# Shaping a minibinder against a bacterial pyridoxamine 5'-phosphate oxidase

An arginine projects from a helix near the start of this bacterial pyridoxamine 5'-phosphate oxidase, offering both a long stem to pack against and a charged tip to pair with. A 63-residue helical minibinder is modelled across this helix and the neighbouring loops.

Target sequence: MSLLDADALPTPYDIWALWSRATVDTRSPFRTPTIATVGLDGTPEARTVVLRDAQQAERRLVLHSDSRAGKVRALRRHPTLAWHFWNPRHRLQVRASGPARLHRIGPVVDTAWAALSVHQQRTYAASPAPGTPLEAPGDGLPDLELAASGRDHFCVIEGIIQRIDILQLRRGGHRRCVLQWVGSEWTTRWVVP

Starting binder sequence: MVKEALKILLEKGGANSHIRFVLEIVEEMMDEGDEEALNKHIAKLLQENPVFKAFVDSELAAQ

Predicted structure:
């Protein structure tokens, strides 16, 4: 059953249950959303990421990044994120947006780093930075150096969700619903698809 | 998480549209066969979703 097939308005718990599933179920298409940032020149930029955590009480969606990546530079200048989720089986699009927070030091990022495997940690050891031109294909990883050299390039990005826009494609009529955080609660309403 | 208890709750789901939706997510995950992912999801729901937790507590108390 798709999220907007019932005539009752969805609750915030409905979409946060889908996001919570995506953090533990590698088969969920919501595990690999696209995020959009505002580039340094004001242009939109987008890429696929992995959804690492979802915490409804804090309105928080979490991803990991190399601190040298273009999305991190963009977020330092323009700390706002858009998220786009698509489930082709259920024909469900979810868009979310709000401010972003970057963590390069402190307990949030230290905990996330410690939970990574050594193989995962090594991906952050690449030198030079992501996006640096190469003469030939390569991953930019140096020889087998200590994983600690990668830690300085690891950061955690949190999206603090303020708006959720749900579109359910349906034979016989699409449905769309918007949830808006208004400082202490969510408001929910049907809108034209 | 006891899979048999989840099957009983799925059968008792009822008219609440949120509870029904959450139980349908659980059913879809059971059909996928990844029991570890299912158990993690249920644990996270019980911790973070008070509507679902209240439903589960109420159904277990009625036994």
């Amino acid at each position: 059953m798709s999220l907007l097939d019932a005539d009752a308005l969805p609750t915030p718990y409905d979409i946060w249950a889908l996001w919570s599933r995506a953090t533990v179920d590698t088969r969920s298409p919501f595990r690999t959303p696209t995020i959009a940032t505002v580039g340094l020149d004001g242009t939109p930029e987008a890429r696929t990421v992995v959804l690492r955590d979802a915490q409804q009480a804090e309105r928080r969606l979490v991803l990991h990044s190399d601190s040298r990546a273009g999305k991190v530079r963009a977020l330092r200048r323009h700390p706002t994120l858009a998220w786009h989720f698509w489930n082709p089986r259920h024909r469900l699009q979810v868009r979310a947006s709000g401010p972003a927070r970057l963590h390069r030091i402190g307990p949030v990022v230290d905990t996330a780093w410690a939970a990574l495997s050594v193989h995962q940690q090594r991906t952050y050891a690449a030198s030079p930075a992501p996006g640096t031109p190469l003469e030939a294909p390569g991953d930019g990883l140096p020889d087998l150096e200590l994983a600690a050299s990668g830690r300085d390039h690891f950061c955690v990005i949190e999206g603090i969700i303020q708006r959720i826009d749900i579109l359910q494609l349906r034979r016989g009529g699409h449905r769309r619903c918007v949830l808006q955080w208004v400082g202490s609660e969510w408001t929910t309403r049907w809108v034209v698809p | 998480m006891v899979k048999e208890a989840l099957k009983i709750l799925l059968e008792k789901g009822g008219a609440n549209s949120h509870i029904r939706f959450v139980l349908e997510i659980v059913e879809e995950m059971m059909d996928e066969g990844d029991e570890e992912a299912l158990n993690k999801h249920i644990a996270k729901l019980l911790q973070e979703n008070p509507v679902f937790k209240a439903f589960v507590d109420s159904e277990l108390a009625a036994q």

The arginine is target R21. The binder's second helix passes it and reaches loop residues M1, L3, R27, R89 and H90 of the target, while its third helix lies against target A17, S20 and V24.

All structures here are predictions, and every gain or loss in binding is judged from those models, not from experiment. Each candidate makes one swap in the template, the best design so far, and is compared with it.

## 1. E28->L

Binder E28, in the second helix, forms salt bridges with target R21 and R89, and both packs against and hydrogen-bonds to target H90. With leucine here, predicted binding is weaker. L28 only grazes target M1 and R21. A hydrocarbon side chain cannot pair with arginines or accept a hydrogen bond, which probably explains the loss.

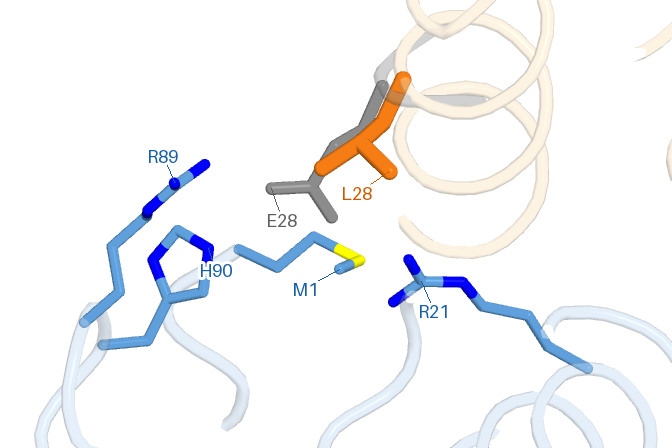
E28->L near target M1, R21, R89 and H90, with the old side chain in gray, the new one in orange and target residues in blue. Each close-up shows one of several predicted models, with close polar atoms joined by dashes; the text counts only contacts that most of the models share.

## 2. M29->L

Next along the helix, binder M29 rests against target R21 and D25. The swap to leucine is expected to hurt. L29 still touches target D25 but no longer packs on the arginine, suggesting that methionine's slender, flexible chain reaches a surface that the shorter, branched one cannot.

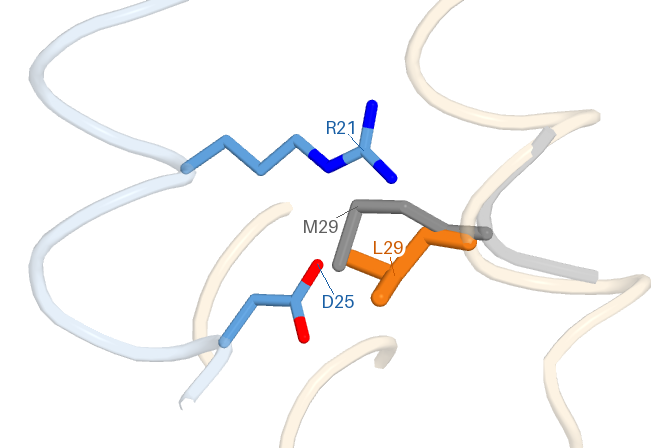
M29->L beside target R21 and D25.

## 3. E32->K

Binder E32, also in the second helix, forms a salt bridge with target R21 but sits near the like charge of target D25. It packs on target R27 and shares a backbone hydrogen bond with it. The lysine candidate is predicted to bind more weakly.

K32 keeps both links to R27, loses the bridge and brings positive charge close to target R89. Binder E24 also slips off target M1. Repulsion from this arginine-rich patch is a plausible cause.

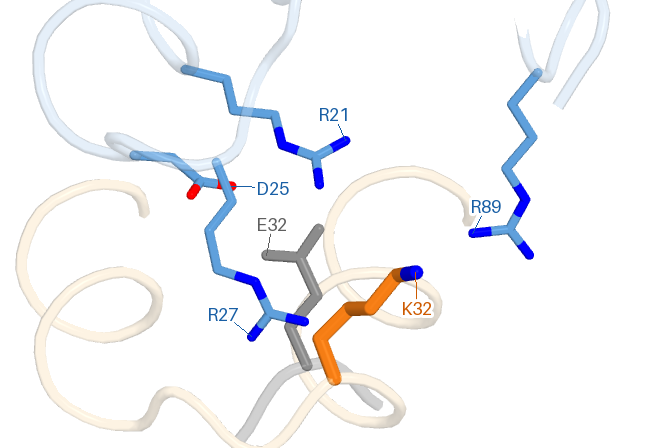
E32->K among target R21, D25, R27 and R89.

## 4. H41->E

In the third helix, the ring of binder H41 packs on target S20 and R21. Glutamate makes predicted binding much weaker, and the model can no longer place the binder with confidence. Although an acid beside an arginine looks attractive, this position may need a ring's broad surface, and a partly buried carboxylate is costly to strip of water.

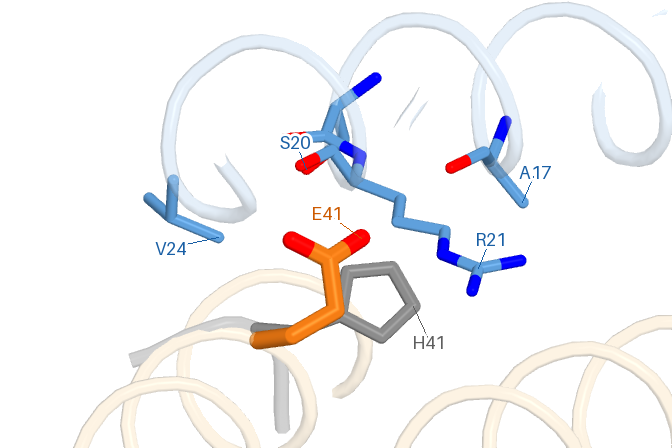
H41->E laid onto the template's pose, near target A17, S20, R21 and V24.

## 5. E32->N

This swap puts a neutral amide in place of binder E32, which pairs with target R21 and touches target R27. Predicted binding is essentially unchanged. N32 retains the packing and backbone hydrogen bond with R27, shedding both the salt bridge and the unfavorable approach to target D25. Those two effects may cancel. Losing the bridge alone therefore seems unlikely to explain the lysine result.

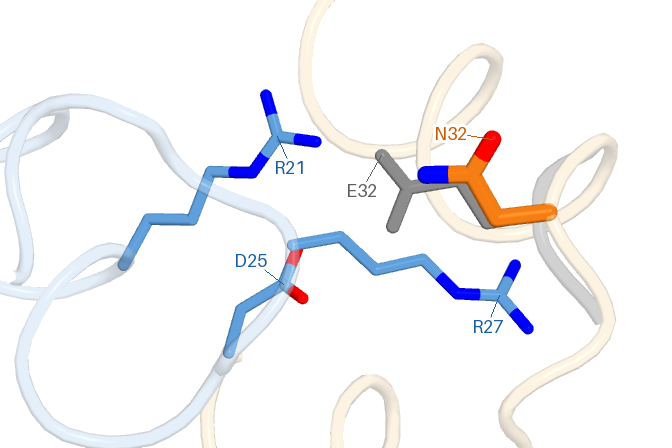
E32->N beside target R21, D25 and R27.

## 6. H18->M

Early in the second helix, binder H18 packs on target Y13 and D14 and hydrogen-bonds to the latter. Methionine is expected to hurt badly, and no reliable bound arrangement emerges. It offers neither a flat ring nor a side-chain hydrogen-bond donor, so it probably fails to secure this end of the interface. The swap does not show which feature matters more.

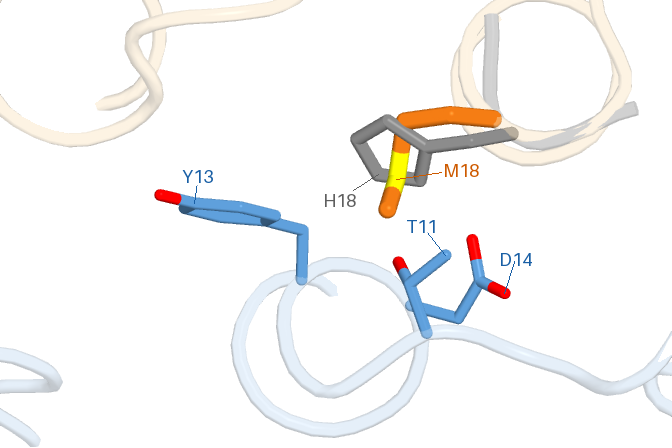
H18->M superimposed on the template's pose, with target T11, Y13 and D14.

## 7. E32->D

Aspartate shortens binder E32, the acid lying between target R21, D25 and R27, by one carbon. This candidate is predicted to bind about as well as the template. D32 still bridges to R21, sits near D25 and packs on R27, although the backbone hydrogen bond disappears. Exact reach seems to matter little here.

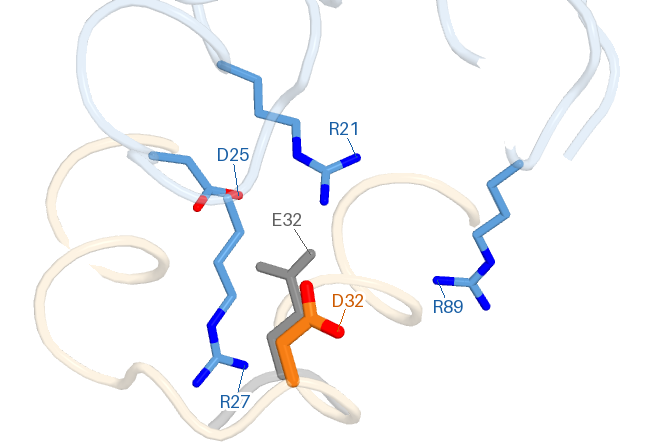
E32->D with target R21, D25, R27 and R89.

## 8. M29->V

Valine replaces binder M29 and its packing against target R21 and D25. Predicted binding is far weaker, with the binder's position left uncertain. Valine is shorter than leucine and branches next to the backbone, which helices tolerate less well. Lost reach and a less stable helix could both contribute.

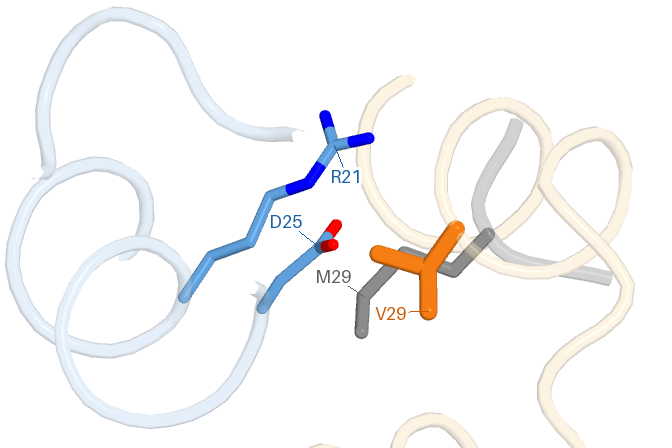
M29->V overlaid on the template's pose, next to target R21 and D25.

## 9. F21->W

Binder F21, in the second helix, packs on target L3, D14 and L18. With the larger tryptophan ring, the candidate is predicted to bind more weakly.

W21 keeps those partners, adds target S2 and hydrogen-bonds to the backbone of target D14. Binder E24 also gains a hydrogen bond to the backbone of target M1. However, binder I25 loses its packing on target A17. The extra bulk may lift the neighbouring helix turn off the target, costing more than the added contacts return.

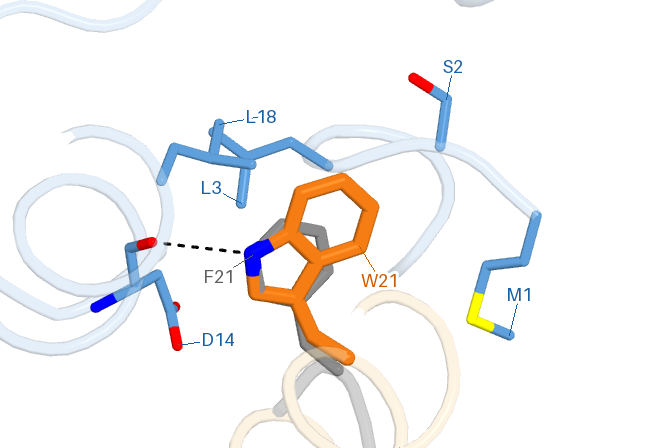
F21->W against target M1, S2, L3, D14 and L18.

## 10. L45->K

Binder L45, in the third helix, covers the small hydrophobic side chain of target A17. Lysine is expected to hurt severely, and the prediction settles on no dependable pose. The likely problem is a charge introduced into a nonpolar contact, where alanine offers nothing to compensate it.

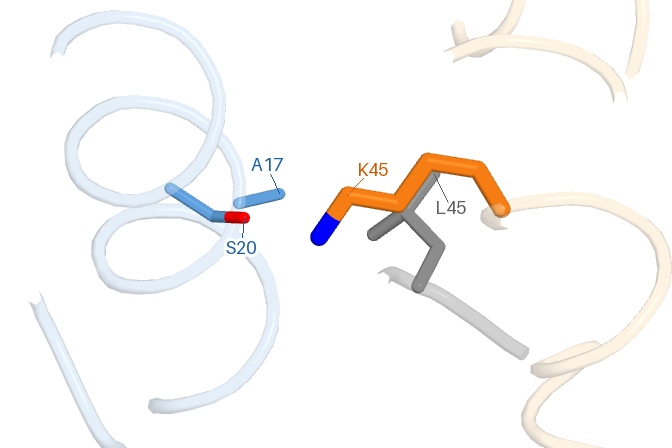
L45->K placed on the template's pose, near target A17 and S20.

## 11. H41->Y

Here tyrosine replaces binder H41, whose ring lies on target S20 and R21. Predicted binding is much stronger, and this candidate becomes the template.

Y41 preserves both contacts, extends its packing to target V24 and hydrogen-bonds to the backbone of target A17. A larger neutral ring with a polar tip appears to suit this stretch of helix. That reading also fits the result for glutamate, which removes the ring altogether.

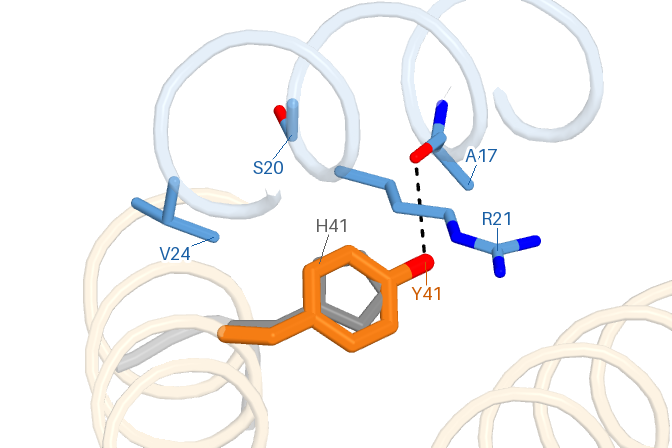
H41->Y along target A17, S20, R21 and V24.

## 12. M29->Y

On the template carrying Y41, tyrosine now replaces binder M29, which packs on target R21 and D25. This candidate is predicted to bind far more weakly.

Y29 packs on and hydrogen-bonds to both residues. Binder E32 and D34 gain salt bridges with target R27, and binder K44 picks up target V24. But binder H18 loses its hydrogen bond to target D14, and binder E28 loses its packing and salt bridge with target R89. The rigid ring probably shifts the binder off these anchors. Taken with leucine and valine, this suggests a space fitted to methionine's shape.

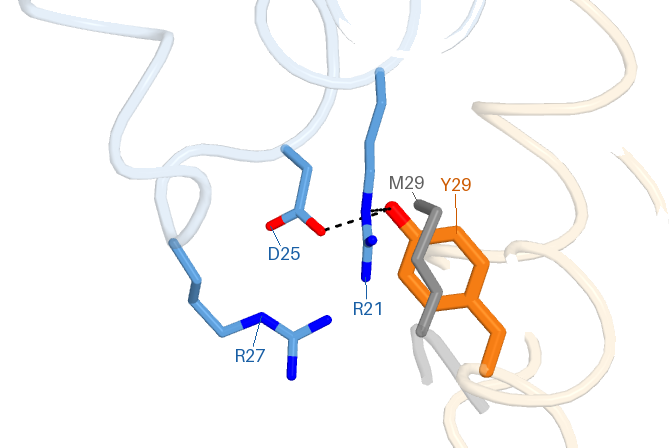
M29->Y near target R21, D25 and R27.

## 13. E32->P

Proline takes the place of binder E32, the neighbour of target R21, D25 and R27. Predicted binding holds roughly steady. P32 keeps only the backbone hydrogen bond with R27. Binder M29 gains a backbone hydrogen bond to the same arginine, while binder E28 stops packing on target R89. Proline often disrupts helices, but this position near the helix end seems to accommodate it, and the glutamate side chain again looks dispensable.

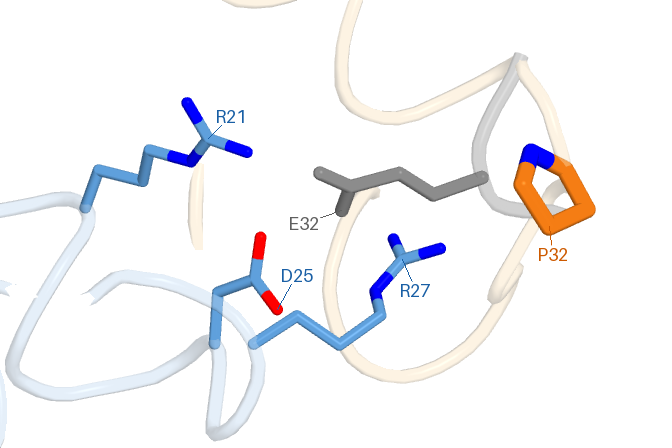
E32->P alongside target R21, D25 and R27.

## 14. K44->Y

Binder K44, in the third helix, packs on target S20, forms a salt bridge with target D53 and hydrogen-bonds to the backbone of target A54. Tyrosine is expected neither to help nor to hurt appreciably.

Y44 gives up the bridge but keeps the other interactions. Binder E28 shifts its packing from target R89 to R21, and binder N49 leaves target Y13. A long side chain with a hydrogen-bond donor may be sufficient here, with or without charge.

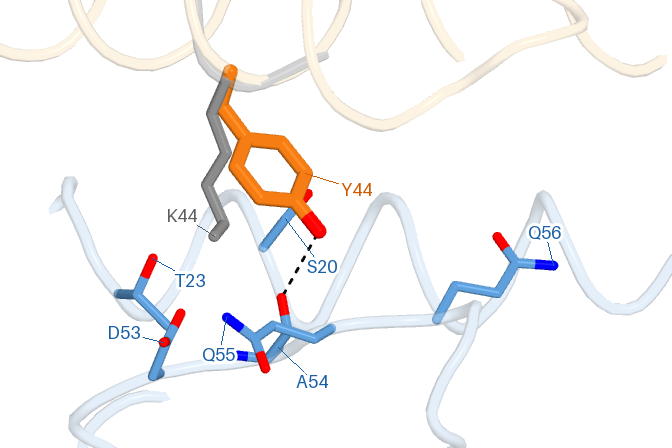
K44->Y near target S20, T23, D53, A54, Q55 and Q56.

## 15. Q47->E

Binder Q47, late in the third helix, makes no lasting contact with the target. With glutamate, the candidate is predicted to bind more tightly, and it becomes the template. E47 has no steady target partner either, and binder N49 loses its packing on target Y13, so the contacts do not explain the gain. An effect on the binder's own helix or overall charge is possible but untested.

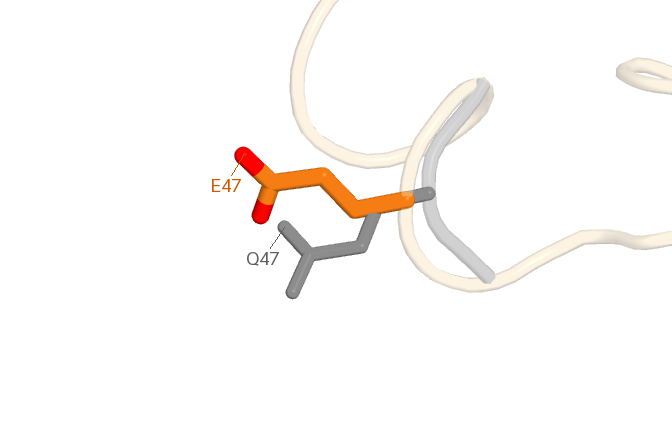
Q47->E, with no target residue close enough to be drawn.

## 16. E32->D

Aspartate is tried again for binder E32, now on the template carrying Y41 and E47, where the glutamate still pairs with target R21 and touches target R27. Predicted binding hardly moves. D32 reproduces the glutamate's contacts, this time including the backbone hydrogen bond to R27 as well as the like charge near target D25. The two acids appear interchangeable in both settings.

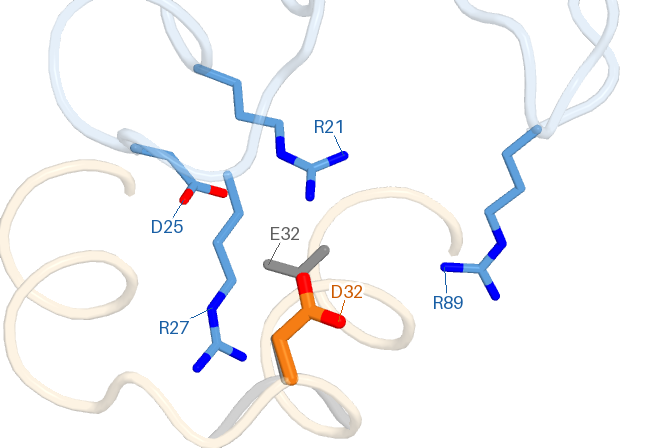
E32->D on the updated template, with target R21, D25, R27 and R89.

## 17. A37->S

Binder A37, early in the third helix, packs against target D25. The swap to serine is expected to hurt. S37 keeps that contact and adds a hydrogen bond to the backbone of target V24, so the contacts alone do not account for the loss. Serine's weaker preference for helices, or the cost of taking its hydroxyl out of water, may outweigh the new bond.

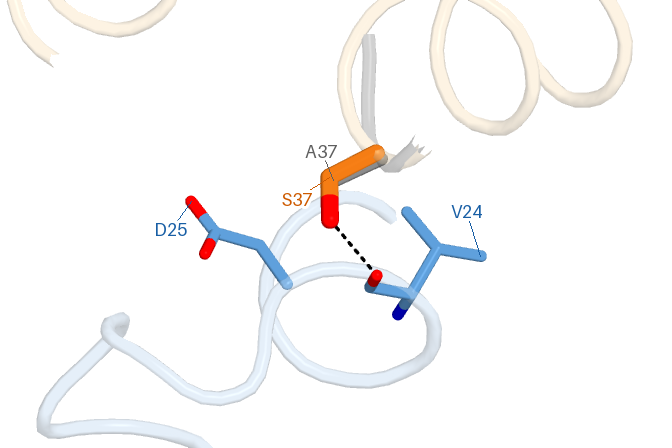
A37->S beside target V24 and D25.

## What the target asks of a binder

The best design carries H41->Y/Q47->E. It is predicted to bind much more tightly than the starting binder, with a confidently modelled interface.

Final binder sequence: MVKEALKILLEKGGANSHIRFVLEIVEEMMDEGDEEALNKYIAKLLEENPVFKAFVDSELAAQ

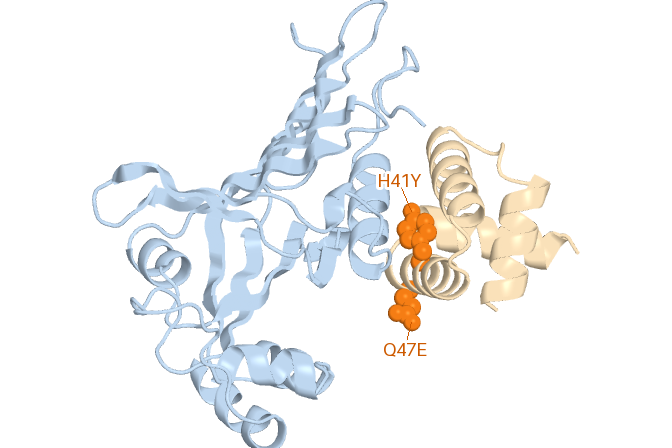
The final complex, with the target in pale blue, the binder in pale orange and the changed side chains as orange spheres.

The predictions favor surrounding target R21 with complementary side chains: an acid at binder position 28 that also reaches target R89 and H90, a flexible methionine at 29, and a tyrosine at 41 that lies along the target helix and bonds to its backbone. Further along, they favor binder H18 against target Y13 and D14, binder F21 against target L3 and L18, and binder L45 near target A17. Binder I25, P50 and V51 add hydrophobic packing, though none is tested by a swap.

There is more freedom at binder position 32, which accepts either acid, asparagine or proline, and at 44, where tyrosine matches lysine. Alanine is preferred to serine at 37, and glutamate is favored at 47 for reasons the interface does not reveal.

In the binder, the models argue against lysine at 32 or 45, glutamate at 41, nonpolar replacements at 18 or 28, branched side chains at 29, and added bulk at 21 or 29. New hydrogen bonds alone are a poor guide: the largest predicted gain comes where one is added and the existing packing is preserved.